# Side-chain replacements in a minibinder against a DUF2846 protein

The target was a DUF2846 domain-containing protein from Chitinophagaceae: MRKLLLLLTLSLALGATAQQTGSVRIYGYMRPSHPGIVPASHPNATLADYLVYLAIPRNGGFRLRTVSIGGKAYEFRTEALASPVSYVNRNLPQNPRTETLVPKHSGRTFQVLIDKAPNRPGAGPLRLVYNWNGKTYSKTLKEWKELEPVMNQ

The starting design was a minibinder of 76 residues: DEEPSPYEEAINKIVAAINEFQKTKKGPSAGDYLKELGEQQKYIKKLHKEGKISDEEYKNLNFLLFIIVSSLMKEQ

The site lay mainly on two stretches of the target, Arg63 to Glu75 and Arg127 to Lys142. Their strands and loops mixed positively charged arginines and lysines with threonines, tyrosines and small nonpolar residues.

All structures and outcomes here came from computation, not experiment. Each candidate was built on, and compared with, the best design so far, called the baseline.

## Asparagine 19 to glutamine, glutamate 75 to tyrosine

The first candidate lengthened an amide on the binder's helix 1 and swapped an acid for an aromatic ring on helix 3. The starting design had no reliable placement on the target, so the old contacts were unknown.

The candidate ranked worse. Its placement was also uncertain, leaving no structural explanation.

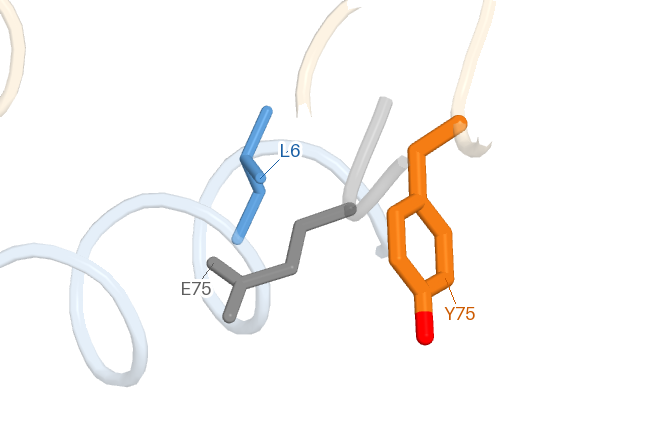
Glutamate 75 to tyrosine near target Leu6, with the old binder overlaid on the new pose, the old side chain gray, the new one orange and the target blue. Only one of the repeated predictions is pictured each time, with dashes for its possible hydrogen bonds; the discussion ignores those that don't recur across predictions.

## Glutamate 8 to tyrosine, valine 15 to proline

Both residues sat in helix 1, without known partners. This candidate was expected to be a weaker binder than the start. It could not be placed reliably either, though proline, which lacks a backbone amide hydrogen, may have disturbed the helix.

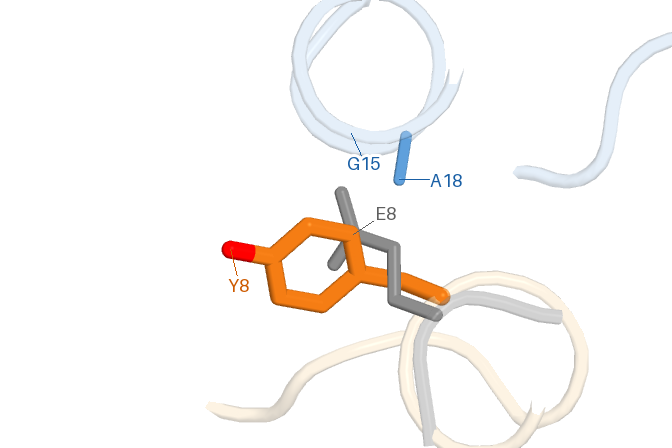
Glutamate 8 to tyrosine near target Gly15 and Ala18, with the old binder overlaid on the new pose.

## Glutamate 8 to aspartate, leucine 64 to glutamate, isoleucine 67 to arginine

An acid on helix 1 was shortened, and two hydrophobic residues on helix 3 became charged. None had known contacts.

The candidate ranked better and became the baseline, now with a well-defined pose. Asp8 formed a salt bridge, a pairing of opposite charges, with target Arg127. Glu64 hydrogen-bonded to target Thr66 and rested against Ala73, while Arg67 paired with the target's Glu75 and lay against its Phe76. Matching polar partners probably helped settle one orientation, although no single replacement could be credited.

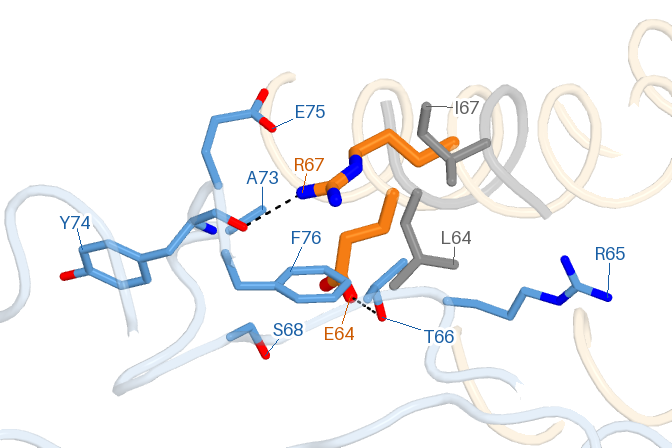
Isoleucine 67 to arginine and leucine 64 to glutamate, with target Thr66, Ala73, Glu75 and Phe76.

## Asparagine 12 to tyrosine, glutamine 22 to serine

On helix 1, Asn12 had hydrogen-bonded to target Arg127 and Ser138, and Gln22 had grazed target Gly134 and Thr136.

The pair ranked far worse, and the pose became uncertain. A bulky ring may not have fitted where the small amide had linked two target residues.

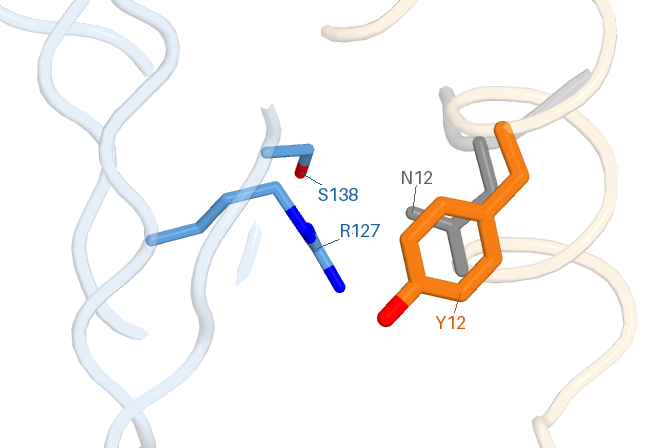
Asparagine 12 to tyrosine, with target Arg127 and Ser138.

## Glutamate 2 to tryptophan, arginine 67 to lysine, serine 71 to threonine

Glu2, in the binder's opening loop, had brushed target Lys142. On helix 3, Arg67 had engaged target Glu75 and Phe76, and Ser71 had hydrogen-bonded to target Arg65.

A much weaker binder was expected, and no dependable pose emerged. Even conservative replacements change shape: lysine lacks arginine's flat, branched tip, and threonine adds a methyl group. Either might have mattered, as might the tryptophan.

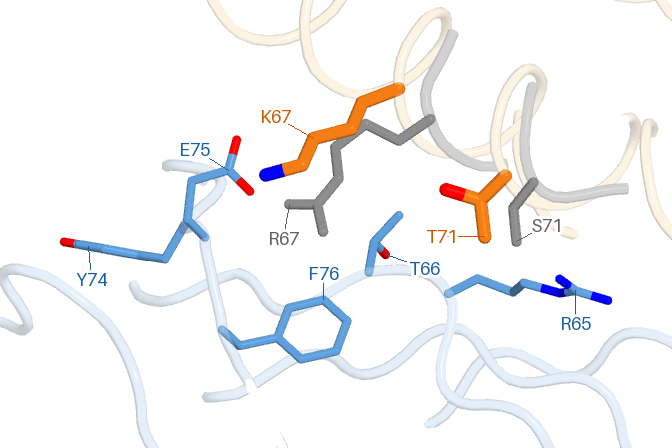
Arginine 67 to lysine and serine 71 to threonine, overlaid on the baseline pose near target Arg65, Glu75 and Phe76.

## Aspartate 8 to asparagine, isoleucine 11 to valine, glutamate 75 to glutamine

On helix 1, Asp8 had paired with target Arg127, and Ile11 had leaned on the same residue. The binder's Glu75 had formed salt bridges with target Arg63 and Arg65.

This candidate ranked far worse and lost its clear placement. Neutralizing two acids that faced arginines was a plausible cause, though the smaller valine could have contributed.

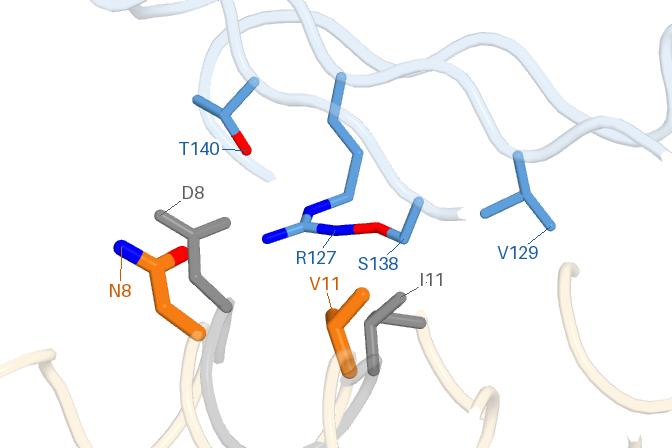
Aspartate 8 to asparagine and isoleucine 11 to valine, overlaid on the baseline pose near target Arg127, Val129, Ser138 and Thr140.

## Tyrosine 7 to methionine, phenylalanine 63 to aspartate

Tyr7 on helix 1 had rested against target Gly71, and Phe63 on helix 3 against target Ala73.

The candidate was expected to be a much stronger binder and became the baseline. Met7 only skimmed target Gly71 and Arg127, and Asp63 hardly reached target Ala73. Elsewhere, Glu64 gained a salt bridge to target Arg127, and Asp8 gained packing and a hydrogen bond with target Thr140. Asp8 kept its salt bridge to target Arg127 but lost its packing there. Hydrogen bonds from Asn12 to that arginine and from Asn60 to the backbone of target Gly71 also disappeared.

Removing the rings may have let the helices settle differently, and the added acid may have suited the positive site. The two replacements were never tested separately.

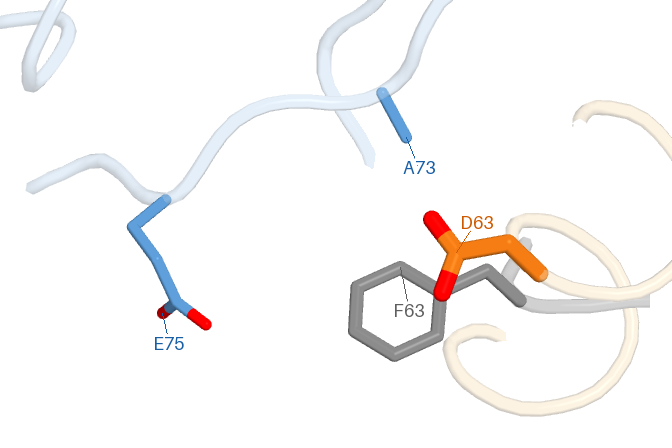
Phenylalanine 63 to aspartate, with target Ala73 and Glu75.

## Aspartate 8 to asparagine, asparagine 60 to serine, arginine 67 to asparagine

Asp8 had held target Arg127 and Thr140. On helix 3, Asn60 had lain against target Gly71 and Lys72, and Arg67 now met target Ala73 while still pairing with target Glu75.

The result ranked far worse, and the pose shifted. Asn8 hydrogen-bonded to both old partners and Asn67 still touched target Ala73, but neither could form a salt bridge. Glu64 also lost target Thr66. New contacts, including a salt bridge from Glu3 to target Lys142, apparently did not compensate.

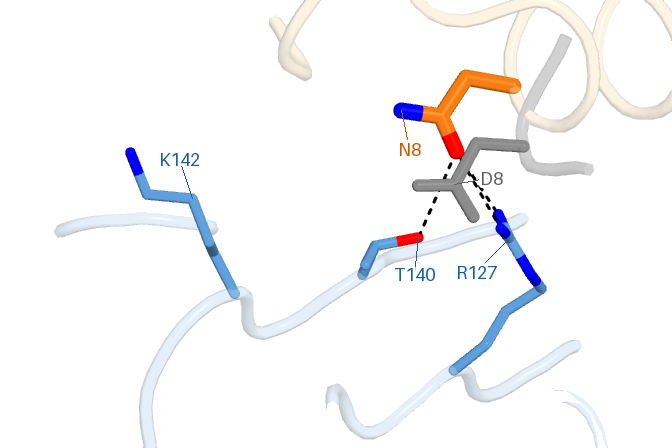
Aspartate 8 to asparagine, with target Arg127, Thr140 and Lys142.

## Valine 15 to threonine, asparagine 60 to alanine

Val15 had nestled against target Thr136 and Tyr137, and Asn60 against target Gly71 and Lys72.

Predicted binding was much weaker, with no trustworthy pose. Threonine resembles valine in shape but trades a methyl for a hydroxyl, which may have suited that contact poorly. Alanine may also have been too short to reach the target loop.

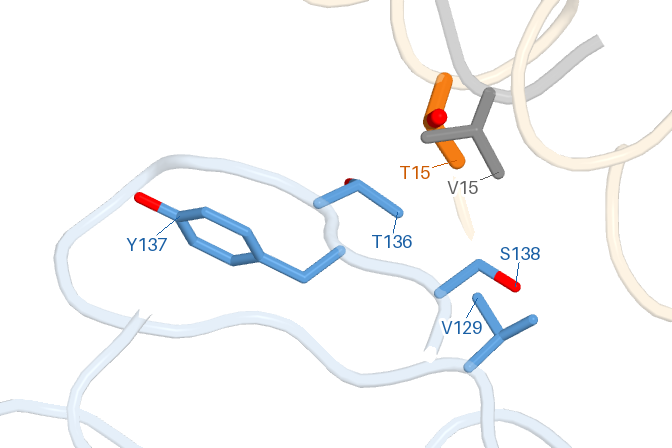
Valine 15 to threonine, with target Val129, Thr136, Tyr137 and Ser138.

## Isoleucine 11 to glutamine, arginine 67 to glutamate

Ile11 had supported target Arg127, and Arg67 had paired with target Glu75.

The candidate ranked far worse and could not be positioned with confidence. Reversing the charge probably set one acid against another, while glutamine offered less nonpolar surface than isoleucine.

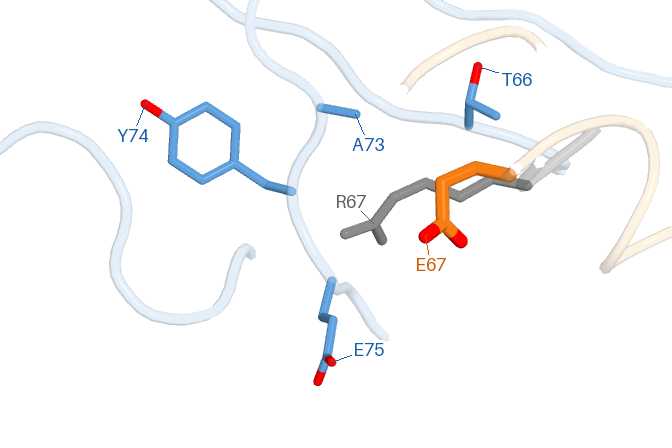
Arginine 67 to glutamate, with target Thr66, Ala73, Tyr74 and Glu75.

## Proline 4 to tyrosine, glutamate 64 to arginine

Pro4, in the opening loop, had just reached target Lys142. Glu64 had linked target Thr66 and Arg127, spanning both stretches of the site.

This design was expected to be a far weaker binder, and its pose was unresolved. Repulsion between the new Arg64 and target Arg127 was a likely contributor.

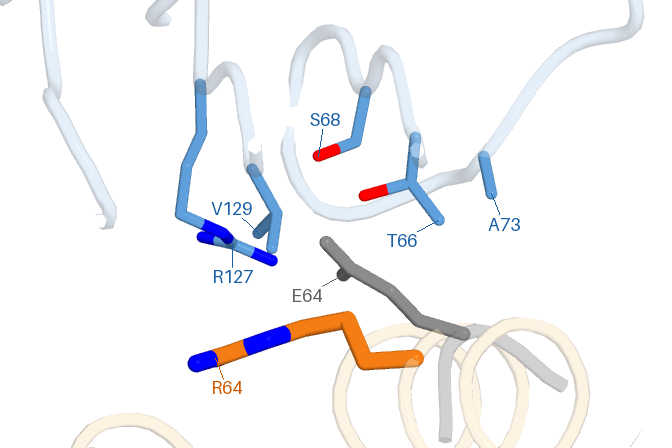
Glutamate 64 to arginine, overlaid on the baseline pose near target Thr66, Ser68 and Arg127.

## Aspartate 1 to tryptophan, isoleucine 11 to tyrosine, isoleucine 68 to glutamate

The terminal Asp1 had grazed target Lys142, and Ile11 had contacted target Arg127. Ile68, on helix 3, had covered target Thr66 and Val129.

Together the replacements ranked far worse and left no clear pose. Tyrosine may have crowded the interface, and burying a charge against the target's valine was probably costly.

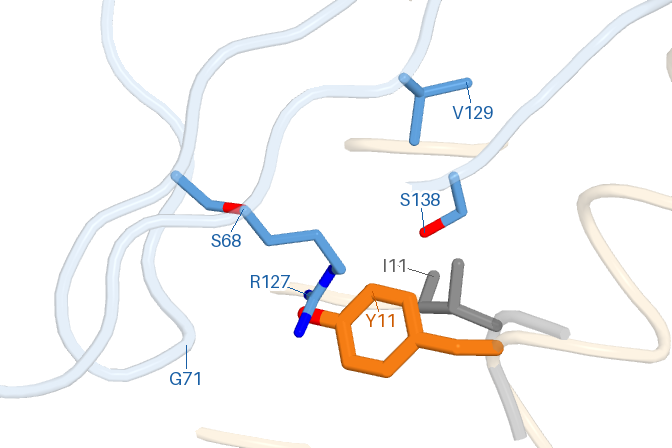
Isoleucine 11 to tyrosine, overlaid on the baseline pose near target Ser68, Arg127 and Val129.

## Aspartate 63 to proline, glutamate 75 to isoleucine

Asp63 had made slight contact with target Ala73, and the binder's Glu75 had bridged target Arg63 and Arg65.

A much weaker binder was predicted. Pro63 had no consistent partner, and Ile75 lay against target Arg63 without either salt bridge. Lost charge pairing and a proline within helix 3 were both plausible causes.

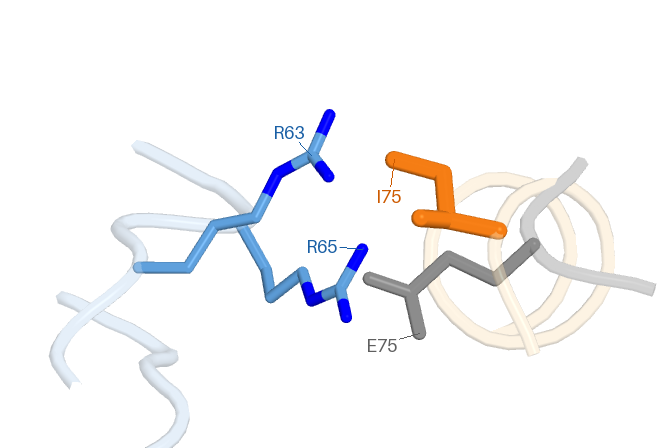
Glutamate 75 to isoleucine near target Arg63 and Arg65, with the old binder overlaid on the new pose.

## Glutamate 3 to aspartate, arginine 67 to histidine, leucine 72 to glutamine

The backbone of Glu3, in the opening loop, had hydrogen-bonded to target Lys142. On helix 3, Arg67 had paired with target Glu75, and Leu72 had rested on target Arg65.

The candidate ranked far worse. Asp3 made no lasting contact, His67 only brushed target Thr66 and Ala73, and Asp8 lost target Thr140. Gln72 gained a hydrogen bond to target Thr136, but the gains seemingly could not offset the lost salt bridge and packing.

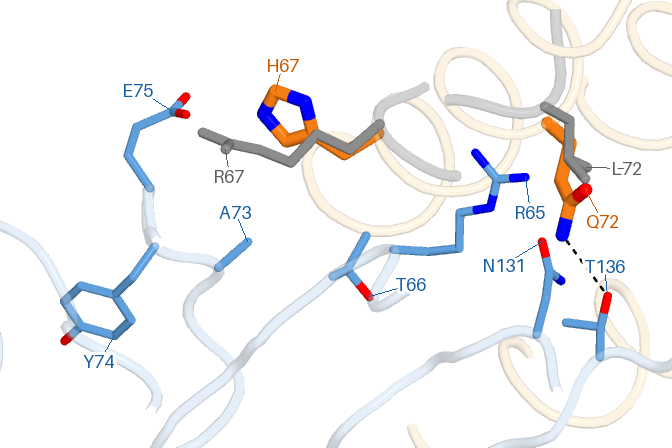
Arginine 67 to histidine and leucine 72 to glutamine, with target Arg65, Ala73, Glu75 and Thr136.

## Serine 5 to alanine, isoleucine 18 to valine, leucine 72 to methionine

Ser5, in the opening loop, had lacked a regular partner. Ile18 on helix 1 had skimmed target Thr136, and Leu72 had contacted target Arg65.

The expectation was a much weaker binder. Met72 touched both target Arg65 and Thr136, and Glu64 gained target Ala73, while Asp8 lost target Thr140 and Asn60 lost its packing with target Gly71. These modest changes did not readily explain so large a drop.

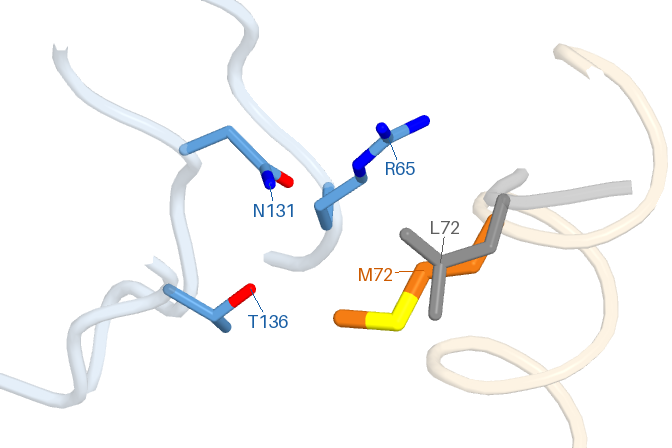
Leucine 72 to methionine, with target Arg65, Asn131 and Thr136.

## Valine 15 to isoleucine, isoleucine 68 to glutamine

Val15 had fitted against target Thr136 and Tyr137, and Ile68 against target Thr66 and Val129.

This candidate ranked far worse, with no reliable placement. Like glutamate earlier, glutamine put a polar group at position 68, probably spoiling a nonpolar contact. Position 15 may also have been sensitive to size as well as polarity.

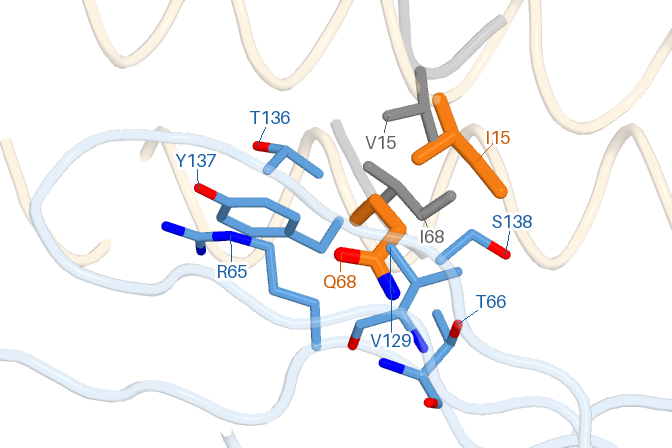
Valine 15 to isoleucine and isoleucine 68 to glutamine, overlaid on the baseline pose near target Thr66, Val129, Thr136 and Tyr137.

## The final design and what the target favored

The best design combined glutamate 8 to aspartate, leucine 64 to glutamate and isoleucine 67 to arginine with the later tyrosine 7 to methionine and phenylalanine 63 to aspartate. It ranked far better than the start and had a confidently predicted interface.

Its sequence was: DEEPSPMDEAINKIVAAINEFQKTKKGPSAGDYLKELGEQQKYIKKLHKEGKISDEEYKNLNDELFRIVSSLMKEQ

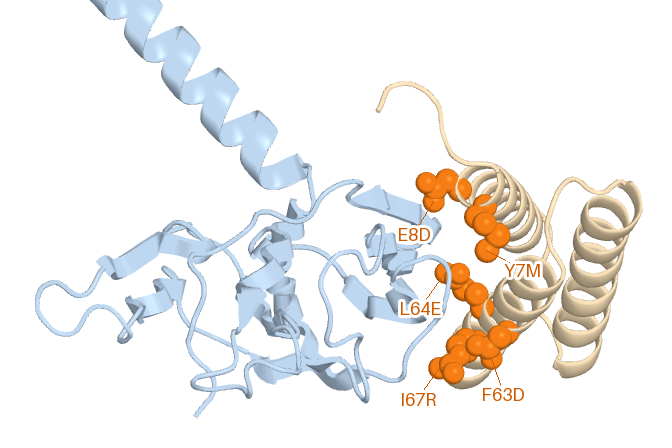
The final complex, with the target pale blue, the binder pale orange and side chains that differ from the start as orange spheres.

The predictions favored matched charges along helices 1 and 3: acids at binder positions 8 and 64 for target Arg127, an acid at 75 for target Arg63 and Arg65, and arginine at 67 for target Glu75.

They also favored keeping the binder's aliphatic Ile11, Val15, Ile68 and Leu72 against the target's strands, with non-aromatic residues at 7 and 63, judged as a pair. Neutral polar residues completed the modelled interface, with Asn19 at the backbone of target Thr136, Asn60 at target Gly71 and Lys72, and Ser71 at target Arg65.

The predictions disfavored neutralizing or reversing the paired charges, making the aliphatic positions polar, putting rings at 11 or 12, and placing proline in a helix. Because every candidate carried several replacements, each of these preferences remained an inference.